Scientist: The target is a tektin from an unclassified Prymnesiovirus, possibly just one domain: MPMMISQYNRYTTDAPTDIQKARWAYDVAAKNYADANKAISVRQNWVKVSNERGVSVALDLTAYIRARVEKEKLLDETKAIVAKENAGQTKSRIGSYISNYKLGKATKKVCDLEKTLRETIDVIEVTEMVLQRCNDRIEGNKNDLEEAIRDKERKNTTMIHAQDNLAEAKMDECQSRRWI

The starting design is an antibody Fv: VH: QVQLQQSDAELVKPGASVKISCKASGYTFTDYDMHWAKQKPEQGLEWIGYIYPKRDMIKYNEKFKGKATLTADKSSSTAYMQLNSLTSEDSAVYFCKRSPGNHWGQGTTLTVSS VL: DIQMTQSPASLSVSVGETVTITCRASENADLILAWYQQKQGKSPQLLVYATSNLADGVPSRFSGSGSGTQYSLKINSLQSEDFGSYYCQHKKEGAITFGGGTRLEIK

Folding the sequences together gives this model.
């Protein structure tokens, strides 16, 4: 906690000089400015880390959507094979055996594809929710960074004012000594 | 804003059938699963099944095969659950739920009594 | 089908206490585990999705964690509005499985 000028006891015979008061105010302002710079560095890292996670999740989502499209295409093609073999296009014993074998393989493939498509859809749904939260966190971190930058600007102004006051106090003392 | 509006409470006799509706608004109905769940008084939630209208994919909890039939009307954005051969064990509140997220219907109370 | 064993079945606790509810899955439930809160006479409301992500509007005193077959919901500094029933939920190949529930009562 910075030392406040209000803690100074005005009844003491060792009252701080104008230079001591100005120095103390400058030291407090300089520390507050340094702390504001550290806060900016922290928030820059939050933006960076949150953005990296958002990009990673977005890349995952893109890959899952591509896999969904590919599985949907293959599912439609395999269902067309099932429909063809169900039409019963051959009457020979060997042809009937081959058609039943193809139908059995295609039917199992449809079942397997529906299962993996379902799994992909479930993962896409969750990944979309996670991505939305990532995007919200990035925006919040960017807003926090903007506020930290504004806070630094305010503290810089206070520090410059305190520096000017210290320089003025030194000039007043120098002029006072010239008279002696 | 996503909304799911279920049909009113039903009082029916044993052996009858009932069809509960869930009207969806505020999103593209065919892009998302519609799930159904059962909850008896002061008991837990029990999943019945889903329908995915875009590809007509339907799955039932094995316990509810033959009891429940899930359908969807894409033109009215409405999902339906029909319950057959009702007994007192079917008395419950039934919920529809869109997946993913926090989108539930208000529940439909079904009472089966003679 | 995956089974979800939720414990405890009920709790009676005071405002300000910390509560932990657990779910054990019969197989790996990776990343697709959610938690719901249900008030009497109301629809369930989502609290946590994907194991650890808070749903919109859920207070930060709630947190979810876990991996593999073990998952937990933690409520820090319990408030009077937190009473009700809690359910874990897993989803696999479109199928949903709910835990048996935990009834949380405020002393």
């Amino acid at each position: 906690m910075p030392m406040m000028i209000s803690q100074y006891n005005r009844y003491t015979t060792d009252a701080p000089t104008d230079i001591q008061k100005a120095r103390w105010a400058y030291d407090v302002a300089a520390k507050n400015y340094a702390d504001a710079n550290k806060a900016i560095s922290v928030r820059q890292n939050w933006v960076k880390v949150s953005n990296e996670r958002g990009v990673s999740v977005a890349l995952d989502l893109t890959a899952y959507i591509r896999a969904r499209v590919e599985k949907e295409k293959l599912l439609d093609e395999t269902k067309a094979i099932v429909a063809k073999e169900n039409a019963g296009q051959t009457k020979s014993r060997i042809g009937s055996y081959i058609s039943n074998y193809k139908l059995g393989k295609a039917t199992k493939k449809v079942c397997d594809l529906e299962k993996t498509l379902r799994e992909t859809i479930d993962v896409i749904e969750v990944t979309e929710m996670v991505l939305q939260r990532c995007n919200d966190r990035i925006e919040g971190n960017k807003n926090d960074l903007e506020e930290a930058i504004r806070d630094k600007e305010r503290k810089n102004t206070t520090m410059i004012h305190a520096q000017d006051n210290l320089a003025e106090a030194k000039m007043d003392e120098c002029q006072s000594r010239r008279w002696i | 804003q996503v909304q799911l509006q279920q049909s009113d409470a039903e009082l029916v006799k044993p052996g009858a059938s009932v069809k509960i509706s869930c009207k969806a608004s505020g999103y593209t109905f065919t892009d998302y699963d519609m799930h159904w769940a059962k909850q008896k008084p002061e008991q837990g939630l029990e999943w019945i099944g889903y329908i995915y209208p875009k590809r007509d994919m339907i799955k039932y909890n094995e316990k509810f095969k033959g009891k429940a039939t899930l359908t969807a009307d894409k033109s009215s954005s409405t999902a339906y659950m029909q319950l057959n051969s009702l007994t007192s064990e079917d008395s419950a509140v039934y919920f529809c739920k869109r997946s993913p997220g926090n989108h539930w219907g208000q529940g439909t109370t079904l009472t089966v009594s003679s | 089908d995956i089974q979800m064993t939720q414990s405890p079945a009920s709790l009676s606790v005071s405002v300000g206490e910390t509560v932990t509810i657990t779910c054990r899955a019969s197989e790996n439930a990776d990343l697709i585990l959610a938690w719901y809160q249900q008030k009497q006479g109301k629809s369930p409301q989502l609290l946590v999705y994907a194991t650890s992500n808070l749903a919109d509007g859920v207070p930060s005193r709630f947190s979810g964690s876990g991996s593999g077959t073990q998952y937990s919901l933690k409520i820090n500094s319990l408030q009077s509005e937190d009473f009700g029933s809690y359910y874990c939920q897993h989803k696999k190949e479109g199928a949903i499985t709910f835990g048996g529930g935990t009834r949380l009562e405020i002393k």

How does it sit?

Colleague: Against a helical surface. The heavy chain meets the target's E72, D76, R118, I121 and E125, while the light chain runs from target K115 past D122 to V130 and R133. Numbering is sequential along each chain. All structures and binding effects here are computed, not measured.

Scientist: Would I to L at light position 32, with N to D at light 53, compromise the predicted hold on the target?

Colleague: Unlikely; the predicted hold tightens greatly. Light I32 only grazes target V126, whereas leucine rests against it and D122. Light D53 keeps asparagine's contact with target R133 and adds a salt bridge. Either mutation could be responsible, and this variant becomes the parent sequence.

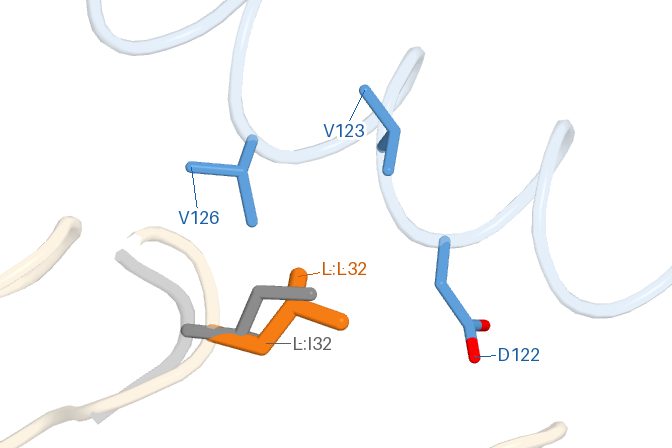
Light I to L at position 32 beside target D122, V123 and V126, with the old side chain gray, the new orange and the target blue. In every panel, a dashed line is a polar contact in that particular model; the text counts only contacts that most of the models share.

Scientist: How would you describe the impact of D to E at heavy 33, M to I at heavy 57 and L to H at light 31?

Colleague: Strongly negative, most likely. In the parent, heavy D33 pairs with target R118, heavy M57 lies against target E114 and R118, and light L31 brushes target V126. The variant has no reliable modelled placement, so the cause stays unclear.

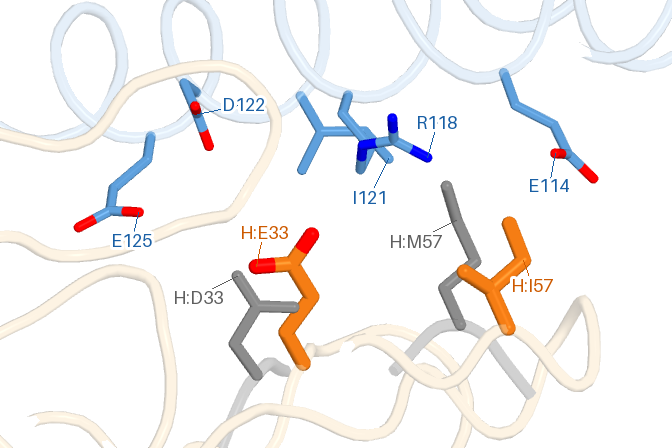
Heavy D to E at 33 and M to I at 57, with target E114, R118, I121, D122 and E125.

Scientist: Is S to H at heavy 99, with L to K at light 32, worth synthesizing, going by predicted affinity?

Colleague: No, it is predicted to bind far worse. Histidine loses serine's hydrogen bond to target E125, and lysine gives up leucine's packing on target D122 and V126. A charged tip may suit that valine poorly.

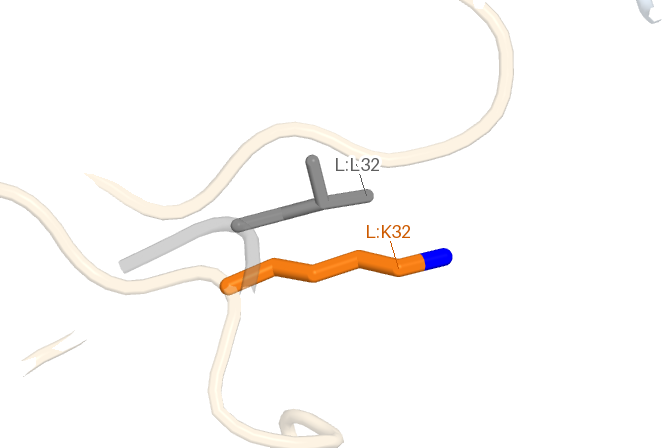
Light L to K at 32, with the old binder laid onto the new pose and no target residue close enough to draw.

Scientist: Is R to W at heavy 55, with P to S at heavy 100, expected to bind worse?

Colleague: Yes, much worse in the prediction, which finds no dependable pose. Tryptophan cannot reproduce arginine's salt bridge to target D76, and serine offers less nonpolar surface than the proline lying against target E125 and M129. Either might matter.

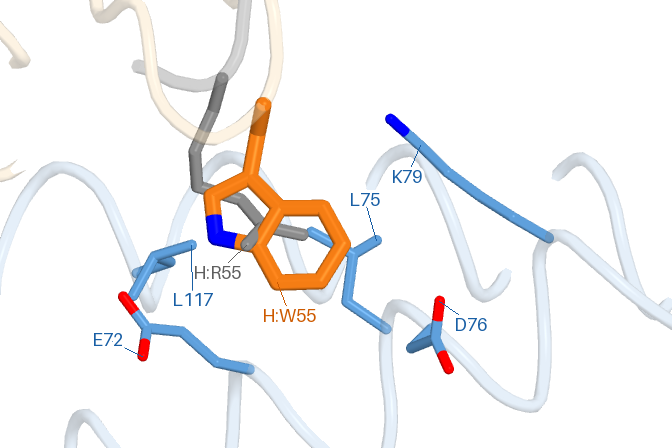
Heavy R to W at 55, with target E72, L75, D76, K79 and L117.

Scientist: Tell me what G to L at heavy 101, D to L at light 56 and E to W at light 93 do to computed affinity.

Colleague: They lower predicted affinity. Heavy L101 gains packing on target M129 and Q132, and light L56 removes a like charge near target D136. But light W93 forfeits glutamate's salt bridge to target K115, and light L32 slips off target D122, perhaps outweighing those gains.

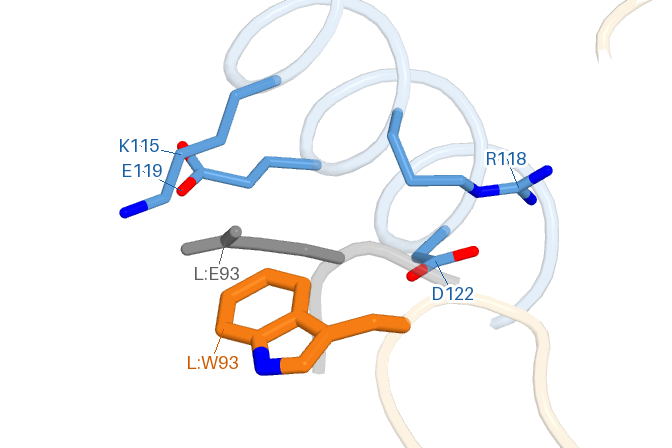
Light E to W at 93, with target K115, R118, E119 and D122.

Scientist: Would P to K at heavy 100, D to G at light 30 and L to F at light 31 weaken the modelled hold?

Colleague: Unlikely; it is expected to tighten. Heavy K100 keeps proline's packing on target E125 and M129 and adds a salt bridge to target E128. Light F31 settles against target V123, where leucine only skims V126. Light 30 makes no lasting contact either way. Light K91 loses its bridge to target D122, but the additions plausibly compensate. This is the new parent sequence.

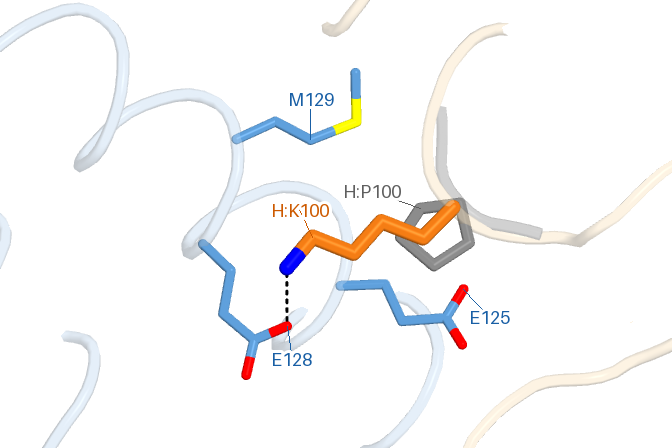
Heavy P to K at 100, with target E125, E128 and M129.

Scientist: What is the impact of K to A at heavy 100 with E to D at light 93?

Colleague: Very negative, most likely. Alanine still touches target E125 but cannot reach E128 or M129. Light D93 forms a salt bridge to target K115, yet loses glutamate's packing and its backbone hydrogen bond to target D122. Side-chain reach may count at either position.

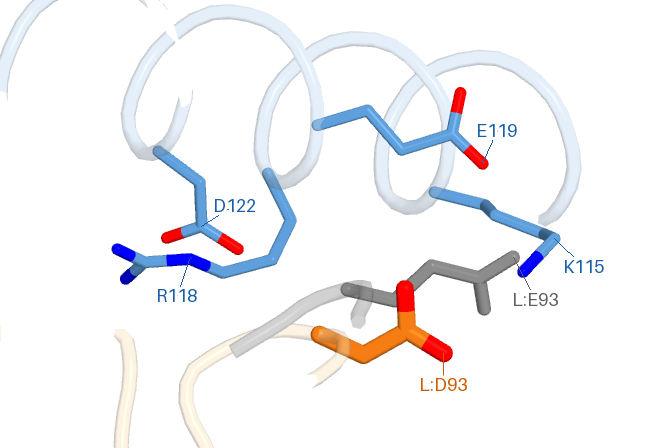
Light E to D at 93, with target K115, R118, E119 and D122.

Scientist: Is D to A at heavy 33, with T to V at light 51, worth making?

Colleague: Likely yes; it is predicted to bind better. Heavy D33 bridges to target R118 but also sits near the target's acidic D122 and E125. Alanine drops both attraction and repulsion, possibly a net gain. Light 51 has no steady contact before or after, though it could act indirectly, and light F31 now also covers target V126 and V130. Both mutations join the parent sequence.

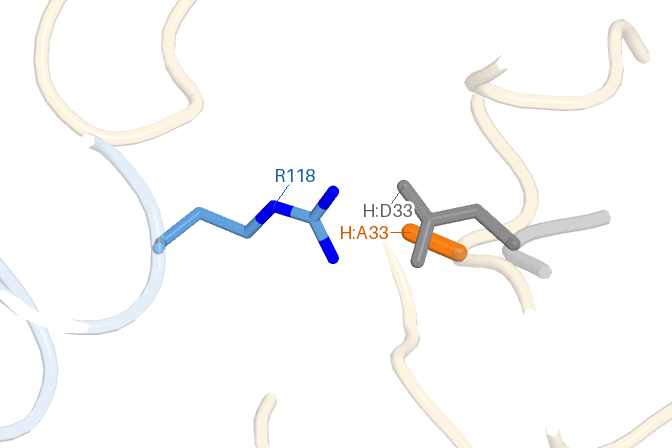
Heavy D to A at 33, with target R118.

Scientist: Is the variant with Y to W at heavy 52, A to Y at light 50 and E to Q at light 93 predicted to bind worse?

Colleague: Yes, far worse by prediction, with no trustworthy pose. In the parent, heavy Y52 hydrogen-bonds to target R68 and lies against I121, light A50 just reaches target V126 and V130, and light E93 meets target K115 and E119. Larger rings might crowd the interface, but that is a guess.

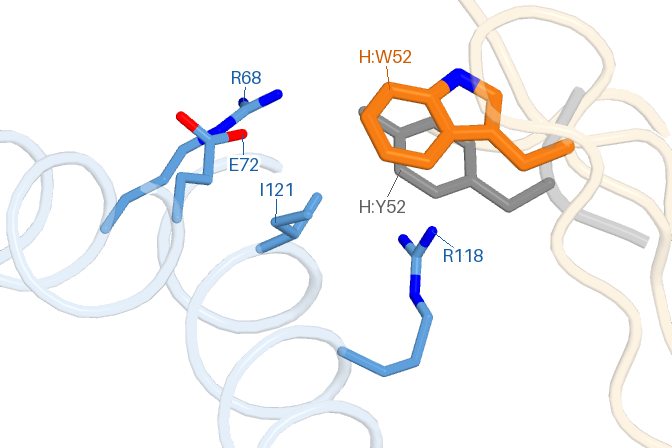
Heavy Y to W at 52, laid onto the earlier design's pose, with target R68, E72, R118 and I121.

Scientist: Tell me what R to L at heavy 55 and L to W at light 32 do to modelled affinity.

Colleague: They lower it sharply in the prediction, leaving the placement uncertain. Leucine at heavy 55 has no charge to offer target D76. Light L32 nestles against target D122, V123 and V126, where tryptophan may be too bulky.

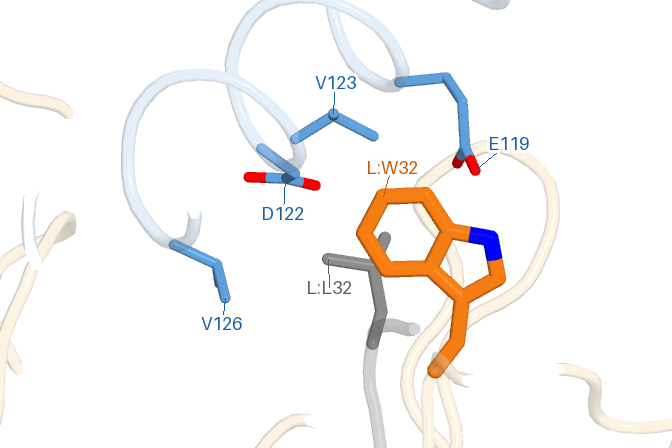
Light L to W at 32, laid onto the earlier design's pose, with target E119, D122, V123 and V126.

Scientist: Would S to G at heavy 99, with L to G at light 32, compromise the predicted hold?

Colleague: Yes, likely severely, and no convincing pose emerges. The glycines remove the hydroxyl that bonds to target E125 and the leucine that covers target V123 and V126. They may also loosen their loops.

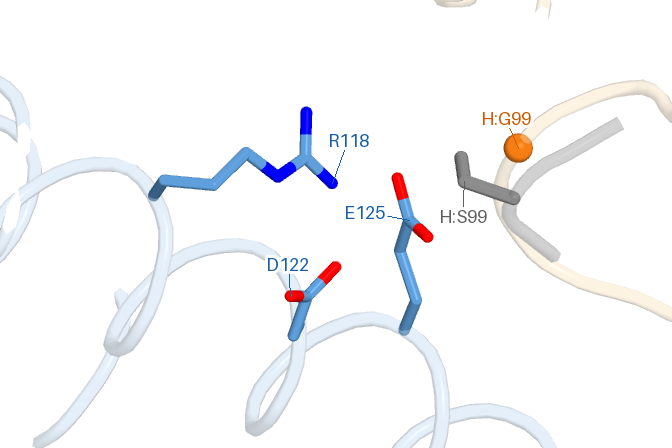
Heavy S to G at 99, laid onto the earlier design's pose, with target R118, D122 and E125.

Scientist: How would you describe D to I at heavy 31, R to H at heavy 55 and K to W at heavy 100?

Colleague: Strongly negative, most likely. Heavy 31 is marginal with either residue. Heavy H55 still touches target E72 but loses the D76 salt bridge. Heavy W100 lies against target E125 and V126 but loses the E128 bridge. Packing seems a poor substitute for those charge pairs.

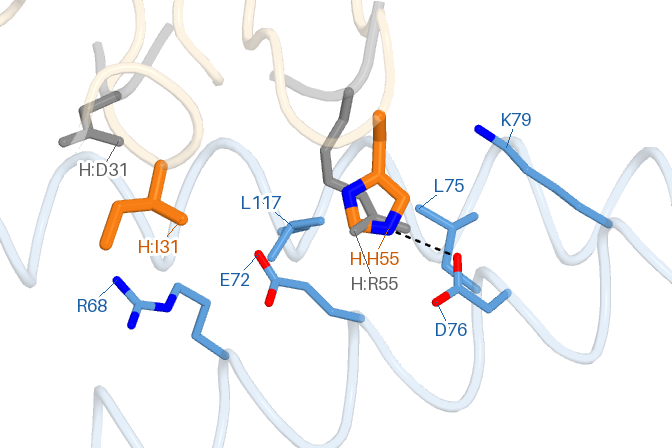
Heavy R to H at 55 and D to I at 31, with target R68, E72, L75, D76, K79 and L117.

Scientist: Is S to R at heavy 99, with D to G at light 53, worth synthesizing?

Colleague: No, much weaker binding is expected. Arginine trades serine's hydrogen bond for a salt bridge to target E125 and packs against I121, which looks attractive. However, light G53 abandons target R133, heavy K100 leaves target M129, and light F31 leaves target V130. The interface may be shifting to accommodate arginine, or missing the aspartate.

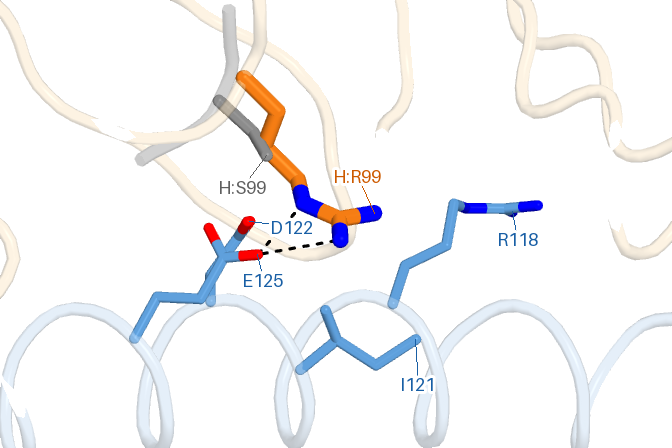
Heavy S to R at 99, with target R118, I121, D122 and E125.

Scientist: Is A to K at heavy 33, with K to A at light 91, expected to bind worse?

Colleague: Yes, it is predicted to be far worse. Heavy K33 gains salt bridges to target D122 and E125, while light A91 loses the D122 bridge that lysine makes in the current parent. Heavy Y50 also comes off target R118, and heavy Y32 off target E125. Moving the charge between chains may disturb the surrounding packing.

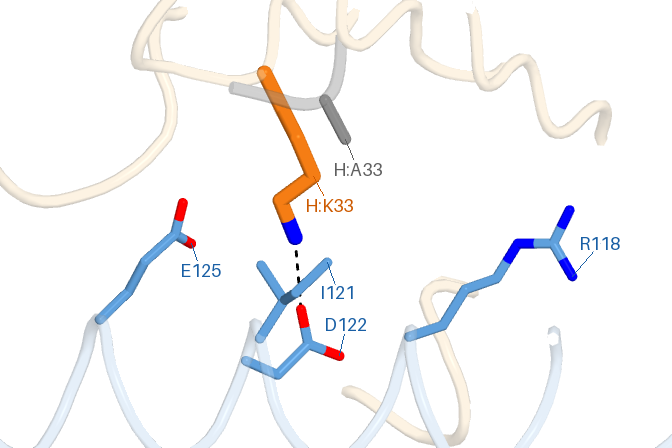
Heavy A to K at 33, with target R118, I121, D122 and E125.

Scientist: Tell me what R to S at heavy 55 and Y to R at light 49 do to computed affinity.

Colleague: They cut predicted affinity heavily, with no credible pose. Serine cannot replace arginine's salt bridge to target D76. Light Y49, a framework residue, covers target M129 and V130 and hydrogen-bonds to the M129 backbone, a greasy spot that may suit arginine badly.

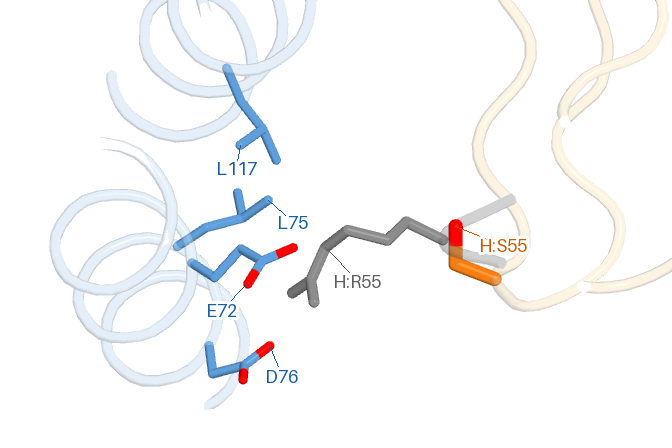
Heavy R to S at 55, laid onto the earlier design's pose, with target E72, L75, D76 and L117.

Scientist: Which design comes out best?

Colleague: The parent sequence carrying heavy A33 and K100 with light G30, F31, L32, V51 and D53. It has a confidently modelled interface and is predicted to bind far better than the start: VH: QVQLQQSDAELVKPGASVKISCKASGYTFTDYAMHWAKQKPEQGLEWIGYIYPKRDMIKYNEKFKGKATLTADKSSSTAYMQLNSLTSEDSAVYFCKRSKGNHWGQGTTLTVSS VL: DIQMTQSPASLSVSVGETVTITCRASENAGFLLAWYQQKQGKSPQLLVYAVSDLADGVPSRFSGSGSGTQYSLKINSLQSEDFGSYYCQHKKEGAITFGGGTRLEIK

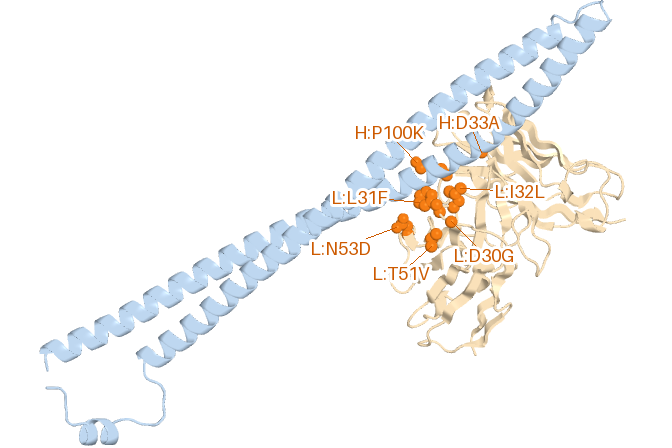
The whole final complex, target pale blue and binder pale orange, with side chains that differ from the start as orange spheres.

Scientist: So what does this target want from a binder?

Colleague: The predictions favor long, positive side chains facing its acids: heavy R55 at D76, heavy K100 at E128 and light K91 at D122. The target's nonpolar patch of V123, V126, M129 and V130 suits light F31, L32 and Y49. Heavy Y50, Y52 and M57 cover the target's R118 and I121. The models also favor a small hydroxyl at heavy 99 for target E125, a small neutral residue at heavy 33, aspartate at light 53 near target R133, and glutamate at light 93 near target K115.

They disfavor removing the charge at heavy 55, putting charge, great bulk or glycine at light 32, and gaining salt bridges at the expense of neighboring packing. Every variant combines mutations, so each single-position preference remains an inference.